User: The target is cytochrome P450 from Agaricomycetes.

Target sequence: MDANEEGVIRRVAGVAYAAGSDTTAISLQNAILAMVVYPETQRKAQAELDVVVGNGRLPDFSDRDSLPYTEAFFREVLRWAPVTPLALVHATSSDDVYNEYFIPAGATVFGNSWAILHDDRTYKEPEKFNPDRFLHADGTLKDNFPISAFGFGRRICPGRHVAGASVWAAIASVLSMFDIGRARDEAGQEIPVDVEYTDGLLSHPLPFKCCISPRSVASIAIIQGSASA

Starting minibinder: DDDEELEEEIDKELEKAEDLNDDDEEKIIIIKIPKKKFHKIFVYIIYKIFKAVNEAMDDDDDFKIMIQVWIIMNDDKVTLIFKISKKKN

Structure prediction before any mutation:
């Protein structure tokens, strides 16, 4: 193994570890951005949470199977703004032929998660945030989880189940407790939000503004009760 | 421990909001969070801000508190810049 190949392997291992920590933070940031830009999806998830969970407590994991729209929202966050748009899979161990192209041993193979998750043959209007793409007409979840958001093959993110559950819980809690809207200037006009991302191995939104307000007085009391318990 | 230090830093920054007392005054609060903790404590941070502002305002029915936030992702931290203002209804 020459020094260049060893350097690439070390960077890939470092990125996988860092992505575990950064993935959850960036996913919540992407969810908040989606709530700002697509407020109708926020309202639909909130309506579902109000029916299933109510206003007297925070959602928890026992609620998740009864929250198909909220689950679809979580899936759409992962599809819409993949944290690792060029997921790394591994170096090839032997020569190979793929679609009649020769691929030498030791080649680094990247999975293009962004291209898969934004393919308009699979996802109509892929740049739009639409949780309905993960739901049947009767509101039940499809079997189409966007797994490539976590990588490919044997290099798929090893912490994806724990990280996914943590991100889901954070999203559900935010939707339950807060209205997230566009920020306003001193004249009361909405400040435009550009949906733009950094370029690199990890992709996250450029800085953006939002307005946060509690959905009810009961929301404040729930948080206070949880802290004092 | 690290959680206790973070809560102390949050409380120190929240003291700035306690001085908000007229309708054209704004306060800026900056909270920096380790990335690994962001998803766990975001709701809690927003709650602490609303609690501190409501207690400081002693407020009645003529004003609404507006909280706006800039969310900035850095290499190892998430920076939240809060702009807290008092607006007439």
């Amino acid at each position: 193994m020459d020094a260049n190949e060893e350097g690439v392997i070390r960077r890939v291992a470092g990125v996988a570890y860092a992505a575990g920590s950064d993935t959850t933070a960036i996913s919540l940031q992407n969810a908040i951005l989606a709530m700002v830009v697509y407020p109708e999806t926020q309202r639909k998830a909130q309506a579902e949470l109000d029916v299933v969970v109510g206003n007297g407590r925070l959602p928890d994991f026992s609620d998740r199977d009864s929250l198909p729209y909220t689950e679809a929202f979580f899936r759409e966050v992962l599809r819409w703004a993949p944290v690792t748009p060029l997921a790394l899979v591994h170096a090839t161990s032997s020569d190979d032929v793929y679609n009649e192209y020769f691929i030498p041993a030791g080649a680094t193979v990247f999975g293009n998660s962004w291209a898969i998750l934004h393919d308009d043959r699979t996802y109509k209007e892929p740049e739009k945030f639409n949780p309905d793409r993960f739901l049947h007409a009767d509101g039940t979840l499809k079997d189409n989880f966007p797994i490539s958001a976590f990588g490919f093959g044997r290099r798929i993110c090893p912490g994806r189940h724990v990280a996914g559950a943590s991100v889901w819980a954070a999203i559900a809690s935010v939707l339950s407790m807060f209205d997230i809207g566009r920020a306003r200037d001193e004249a009361g006009q909405e400040i435009p939000v550009d949906v733009e991302y950094t370029d690199g191995l990890l992709s996250h939104p450029l800085p953006f503004k939002c307005c946060i307000s509690p959905r009810s007085v009961a929301s404040i009391a729930i948080i206070q009760g949880s802290a004092s318990a | 421990d690290d959680d206790e230090e973070l809560e102390e830093e949050i409380d120190k920054e929240l003291e700035k909001a306690e001085d908000l007392n007229d309708d054209d005054e704004e306060k800026i609060i900056i909270i920096k969070i380790p990335k690994k903790k962001f998803h766990k404590i975001f709701v809690y941070i927003i709650y602490k801000i609303f609690k501190a502002v409501n207690e400081a305002m002693d407020d009645d029915d003529d004003f609404k508190i507006m909280i706006q936030v800039w969310i900035i992702m850095n290499d190892d931290k998430v920076t939240l810049i809060f702009k807290i203002s008092k607006k007439k209804n």

Structures and outcomes here are all computed, and no affinity is measured.

What happens with binder mutations F38->V, H39->E and I67->W?

Expert: They are predicted to diminish binding greatly. In the parent, helix 2 rests F38 on target A25 and L28 and H39 on target T24 and S166, while I67 in strand 2 makes a backbone hydrogen bond with target I212. The mutant has no reliable pose, so the cause stays open.

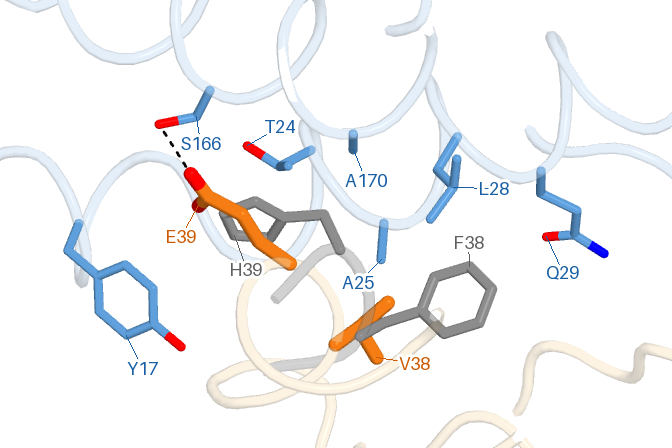
Binder H39->E and F38->V near target T24, A25, L28 and S166, with old side chains gray, new ones orange and target residues blue. Here and below, any dashes link polar atoms that lie close in one sampled model; only those that persist from model to model count as bonds in the text.

User: What about K51->A?

Expert: Predicted binding is essentially unchanged, and the parent stays. This helix 2 lysine only grazes target Q224 and alanine makes no lasting contact, so the position seems to contribute little.

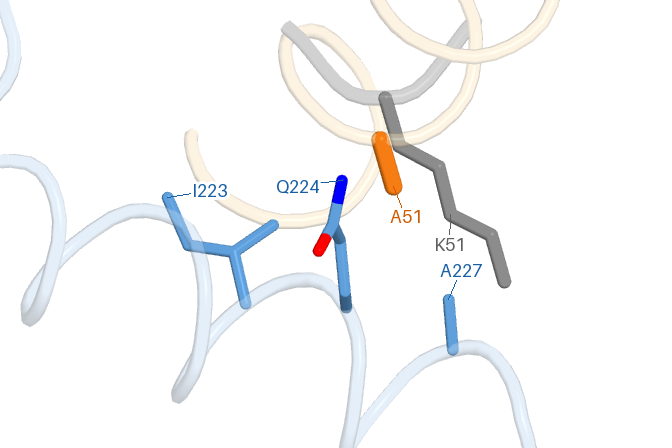
Binder K51->A near target I223 and Q224.

User: And M66->R with M73->Q, both in strand 2?

Expert: The pair is predicted to boost binding and becomes the parent. Binder M73 lies against target A25, I26, Q29 and H204; glutamine keeps the H204 contact and hydrogen-bonds to Q29, which may suit this partly polar patch. Binder M66 brushes target C211, whereas arginine sits near target R184, a like charge that hardly explains a gain. Neither mutation can be credited alone.

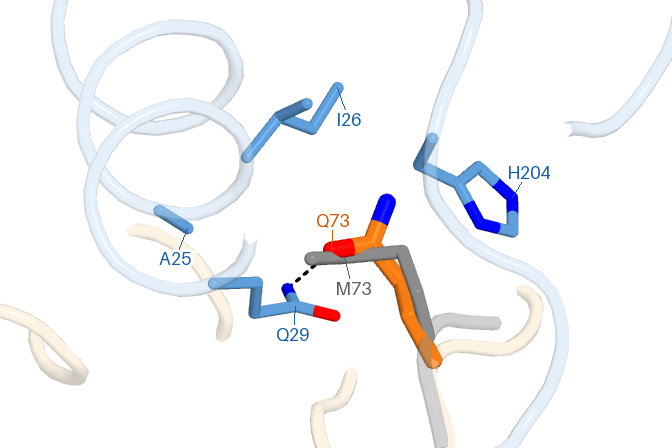
Binder M73->Q with target A25, I26, Q29 and H204.

User: How does W70->E fare?

Expert: It gives a predicted boost in binding and is carried forward. In strand 2, tryptophan covers target P207, F208 and K209, while glutamate touches only K209. Their charges are complementary, but no salt bridge appears, so shedding the bulky ring may be what helps.

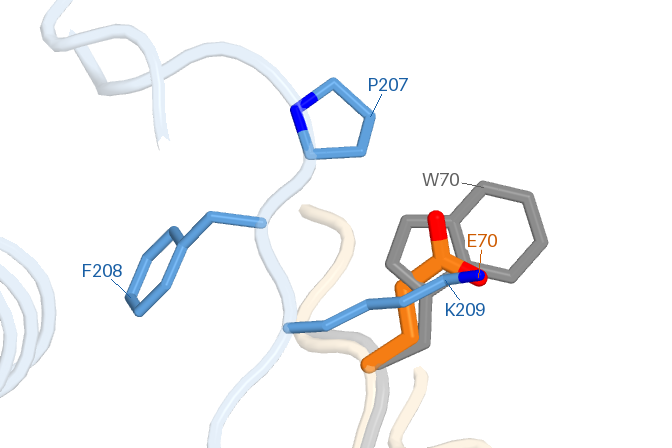
Binder W70->E beside target P207, F208 and K209.

User: What do I46->T, N54->F and V69->L do?

Expert: Together they are predicted to boost binding, making this design the parent. In helix 2, T46 keeps isoleucine's contacts with target F178 and I212, and F54 packs against target P214, where asparagine only skimmed target I220. In strand 2, L69 retains the backbone bond to target C210, and its packing moves from I212 to C210. Binder F50 also reaches target F178. Better nonpolar coverage may outweigh the contacts lost with target I223 and C211, though no mutation is isolated.

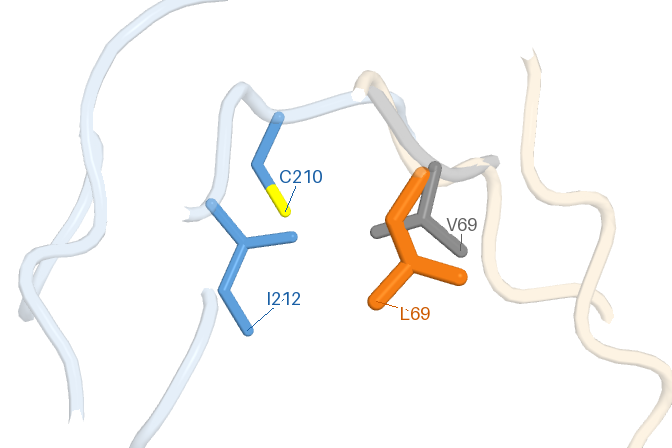
Binder V69->L with target C210 and I212.

User: What does I67->L change?

Expert: It is predicted to diminish binding, so I67 stays. Leucine keeps the backbone bond to target I212 and adds packing there, but binder F54 loses target P214. Isoleucine's beta branching favors strands and may hold the binder in better position.

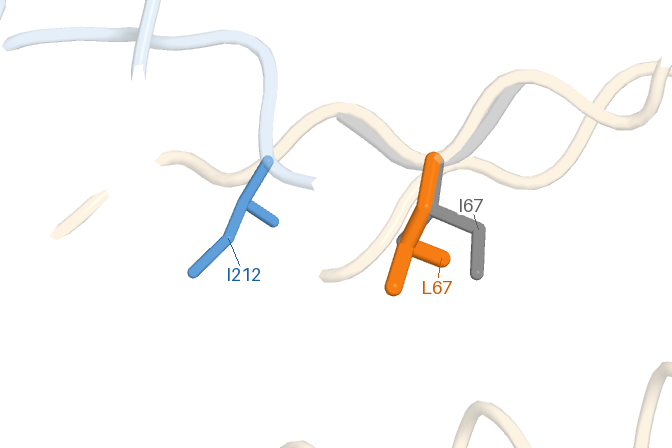
Binder I67->L beside target I212.

User: How about F38->E, Y47->H and L69->Y?

Expert: Predicted binding is greatly diminished, and the design is dropped. The parent's F38 contacts target A25, L28 and Q29, its Y47 contacts target I223 and Q224, and its L69 contacts target C210. A charge facing the nonpolar A25 and L28 could be costly, but without a dependable pose that is conjecture.

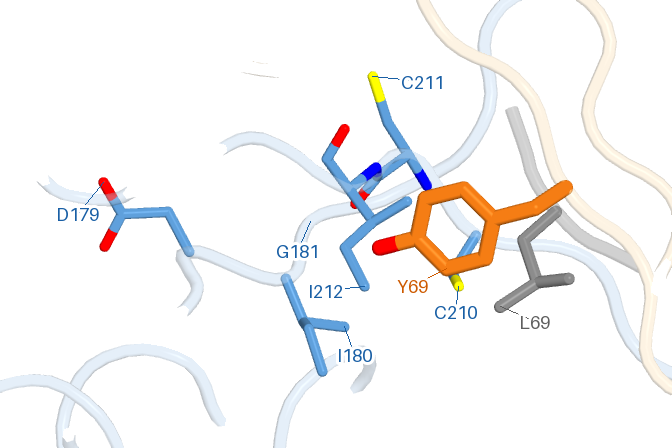
Binder L69->Y, overlaid on the parent's pose, near target C210 and I212.

User: And L69->F with E70->Q?

Expert: These are predicted to diminish binding sharply, so the parent stands. Binder F69 extends beyond target C210 to I32 and I212, and Q70 still touches target K209. However, binder I71 loses both its backbone bond and its packing with target F208. The ring may disturb the strand pairing, though its effect cannot be separated from that of the lost charge.

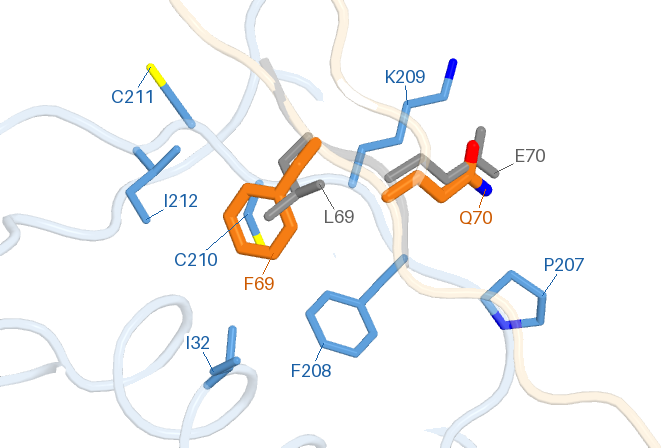
Binder L69->F and E70->Q with target I32, F208, K209, C210 and I212.

User: What happens with K35->P?

Expert: Predicted binding holds about level, and the mutation is not adopted. This helix 2 lysine forms a salt bridge with target D22, while proline only brushes target S21, D22 and A25. The bridge seems dispensable.

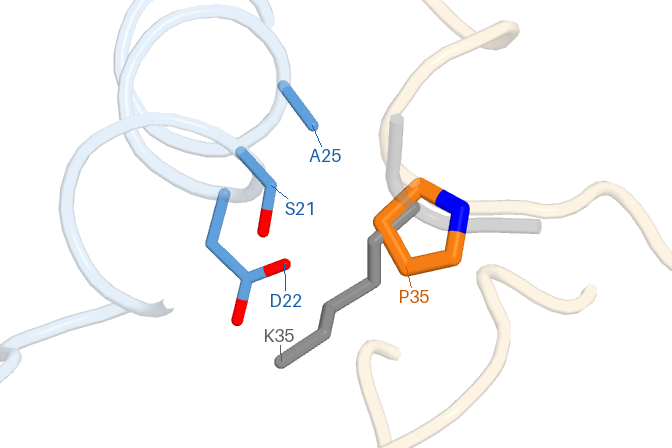
Binder K35->P near target S21, D22 and A25.

User: And K35->P combined with Q68->N?

Expert: There is no appreciable predicted change, and the parent remains. The bridge to target D22 goes again. In strand 2, asparagine packs on target A183 and hydrogen-bonds to the backbone of target R184 just as glutamine does, so either amide appears to serve.

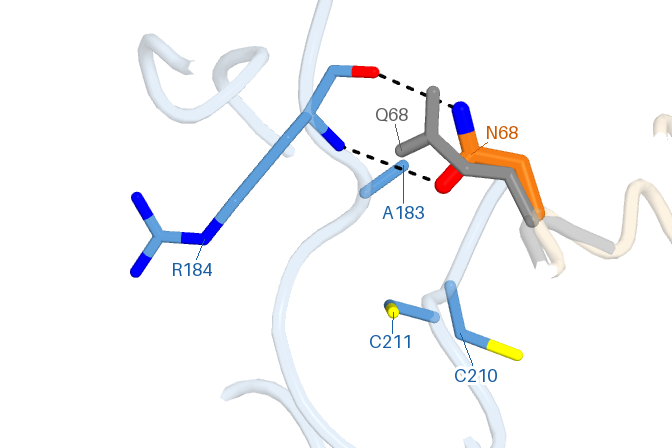
Binder Q68->N with target A183 and R184.

User: What about E70->S?

Expert: It leaves predicted binding much the same, so E70 stays. Glutamate packs on target K209, while serine only grazes K209 and F208; elsewhere, binder K87 gains a salt bridge to target E186. Unless that compensates, the earlier gain probably owes more to removing tryptophan than to adding charge.

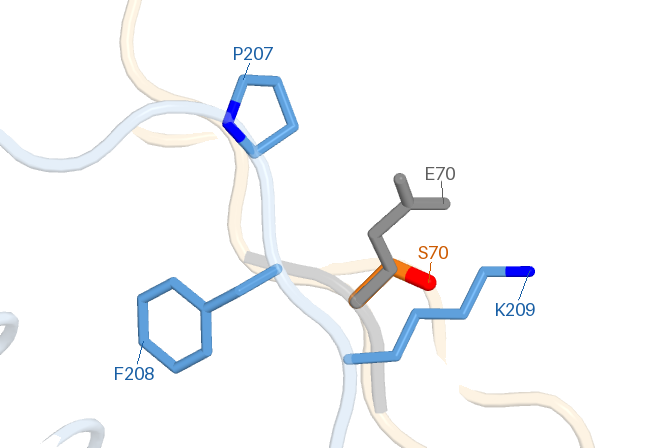
Binder E70->S beside target F208 and K209.

User: How do L6->V and Y47->M fare?

Expert: They neither boost nor diminish predicted binding noticeably, and are not kept. Binder position 6, in helix 1, has no stable target contact either way. Like tyrosine, M47 touches target I223, but it trades Q224 for F178, apparently an even exchange.

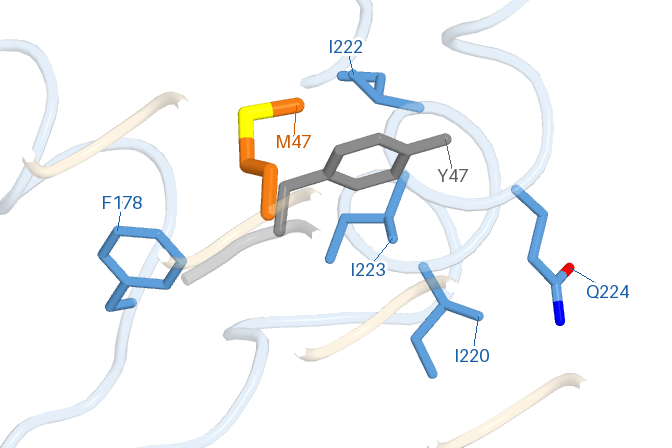
Binder Y47->M with target F178, I223 and Q224.

User: And D3->E?

Expert: Binding is predicted to stay about the same, as does the parent. Neither acid at this helix 1 position holds a target contact. Binder Q68 picks up target C211, with no evident benefit.

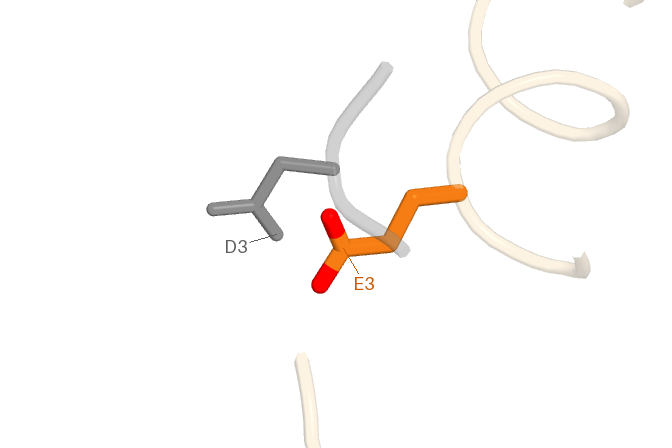
Binder D3->E, with the old binder overlaid on the new pose and no target residue near enough to draw.

User: What do R66->M, E70->Y and V78->N do?

Expert: They are predicted to diminish binding greatly and are discarded. The parent's R66 lies against target R184, its E70 touches target K209, and its V78, in strand 3, grazes target Q29. No trustworthy pose emerges to explain the loss. Restoring a ring at 70 might hurt, as might placing asparagine in a strand.

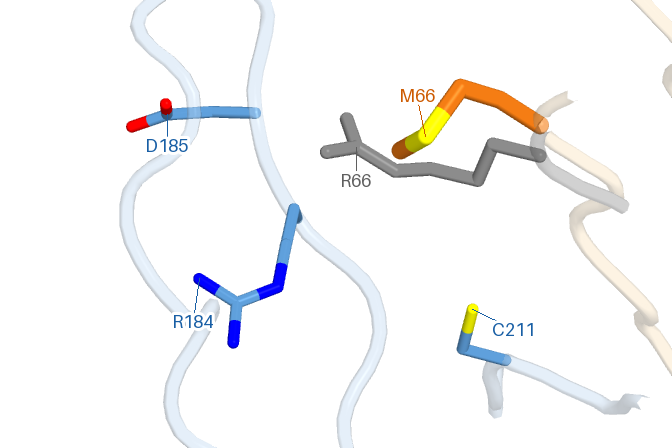
Binder R66->M, overlaid on the parent's pose, near target R184, D185 and C211.

User: And F38->M, L69->Y and Q73->M?

Expert: Predicted binding is much diminished, and the parent is kept. Binder M38 holds target A25 and L28 but loses Q29. Binder M73 trades the hydrogen bond to target Q29 for packing on A25, I26 and Q29. Binder Y69 keeps target C210 and adds I212, while binder I71 loses its packing on target F208, as it does alongside F69. Crowding at 69 is plausible but unproven.

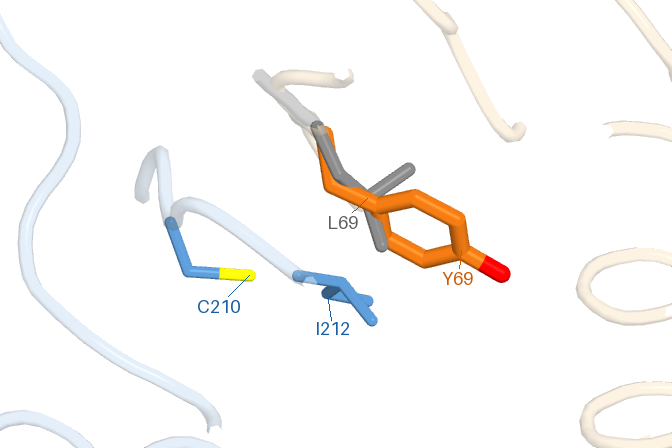
Binder L69->Y with target C210 and I212.

User: Which design is best overall?

Expert: The one carrying I46->T, N54->F, M66->R, V69->L, W70->E and M73->Q, which is predicted to boost binding greatly over the start, with a confidently modelled interface.

Final sequence: DDDEELEEEIDKELEKAEDLNDDDEEKIIIIKIPKKKFHKIFVYITYKIFKAVFEAMDDDDDFKIRIQLEIIQNDDKVTLIFKISKKKN

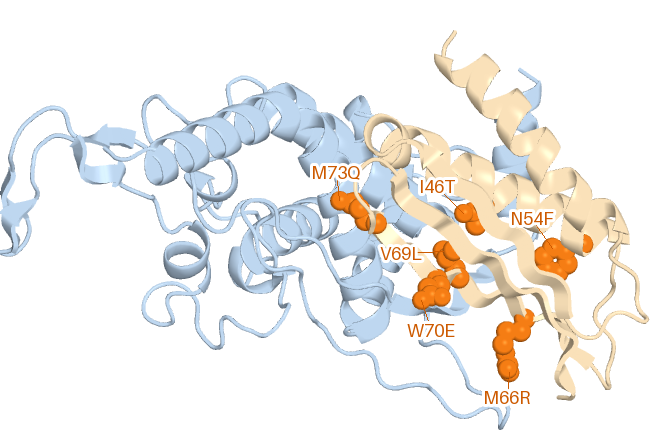
The final complex, with the target pale blue, the binder pale orange and mutated side chains as orange spheres.

User: What does this target want from a binder?

Expert: The predictions favor a largely nonpolar helix face beside a paired strand. On the binder's helix, F38, F42, V43, F50 and F54 cover target L28, I32, V174, F178, I212 and P214. Binder H39 hydrogen-bonds to target T24, threonine fits at 46, and tyrosine or methionine serves at 47.

On the strand, binder I67, L69 and I71 make backbone bonds to target I212, C210 and F208. The predictions favor isoleucine at 67, an aliphatic residue at 69, an amide at 68 and glutamate or serine at 70. Binder Q73, bonded to target Q29, and R66 are supported only as a pair, while positions 3, 6, 35 and 51 seem tolerant.

Avoid leucine at 67 and tryptophan at 70. Aromatic rings at 69 and replacements for F38 always accompany large predicted losses, though only in combination with other mutations.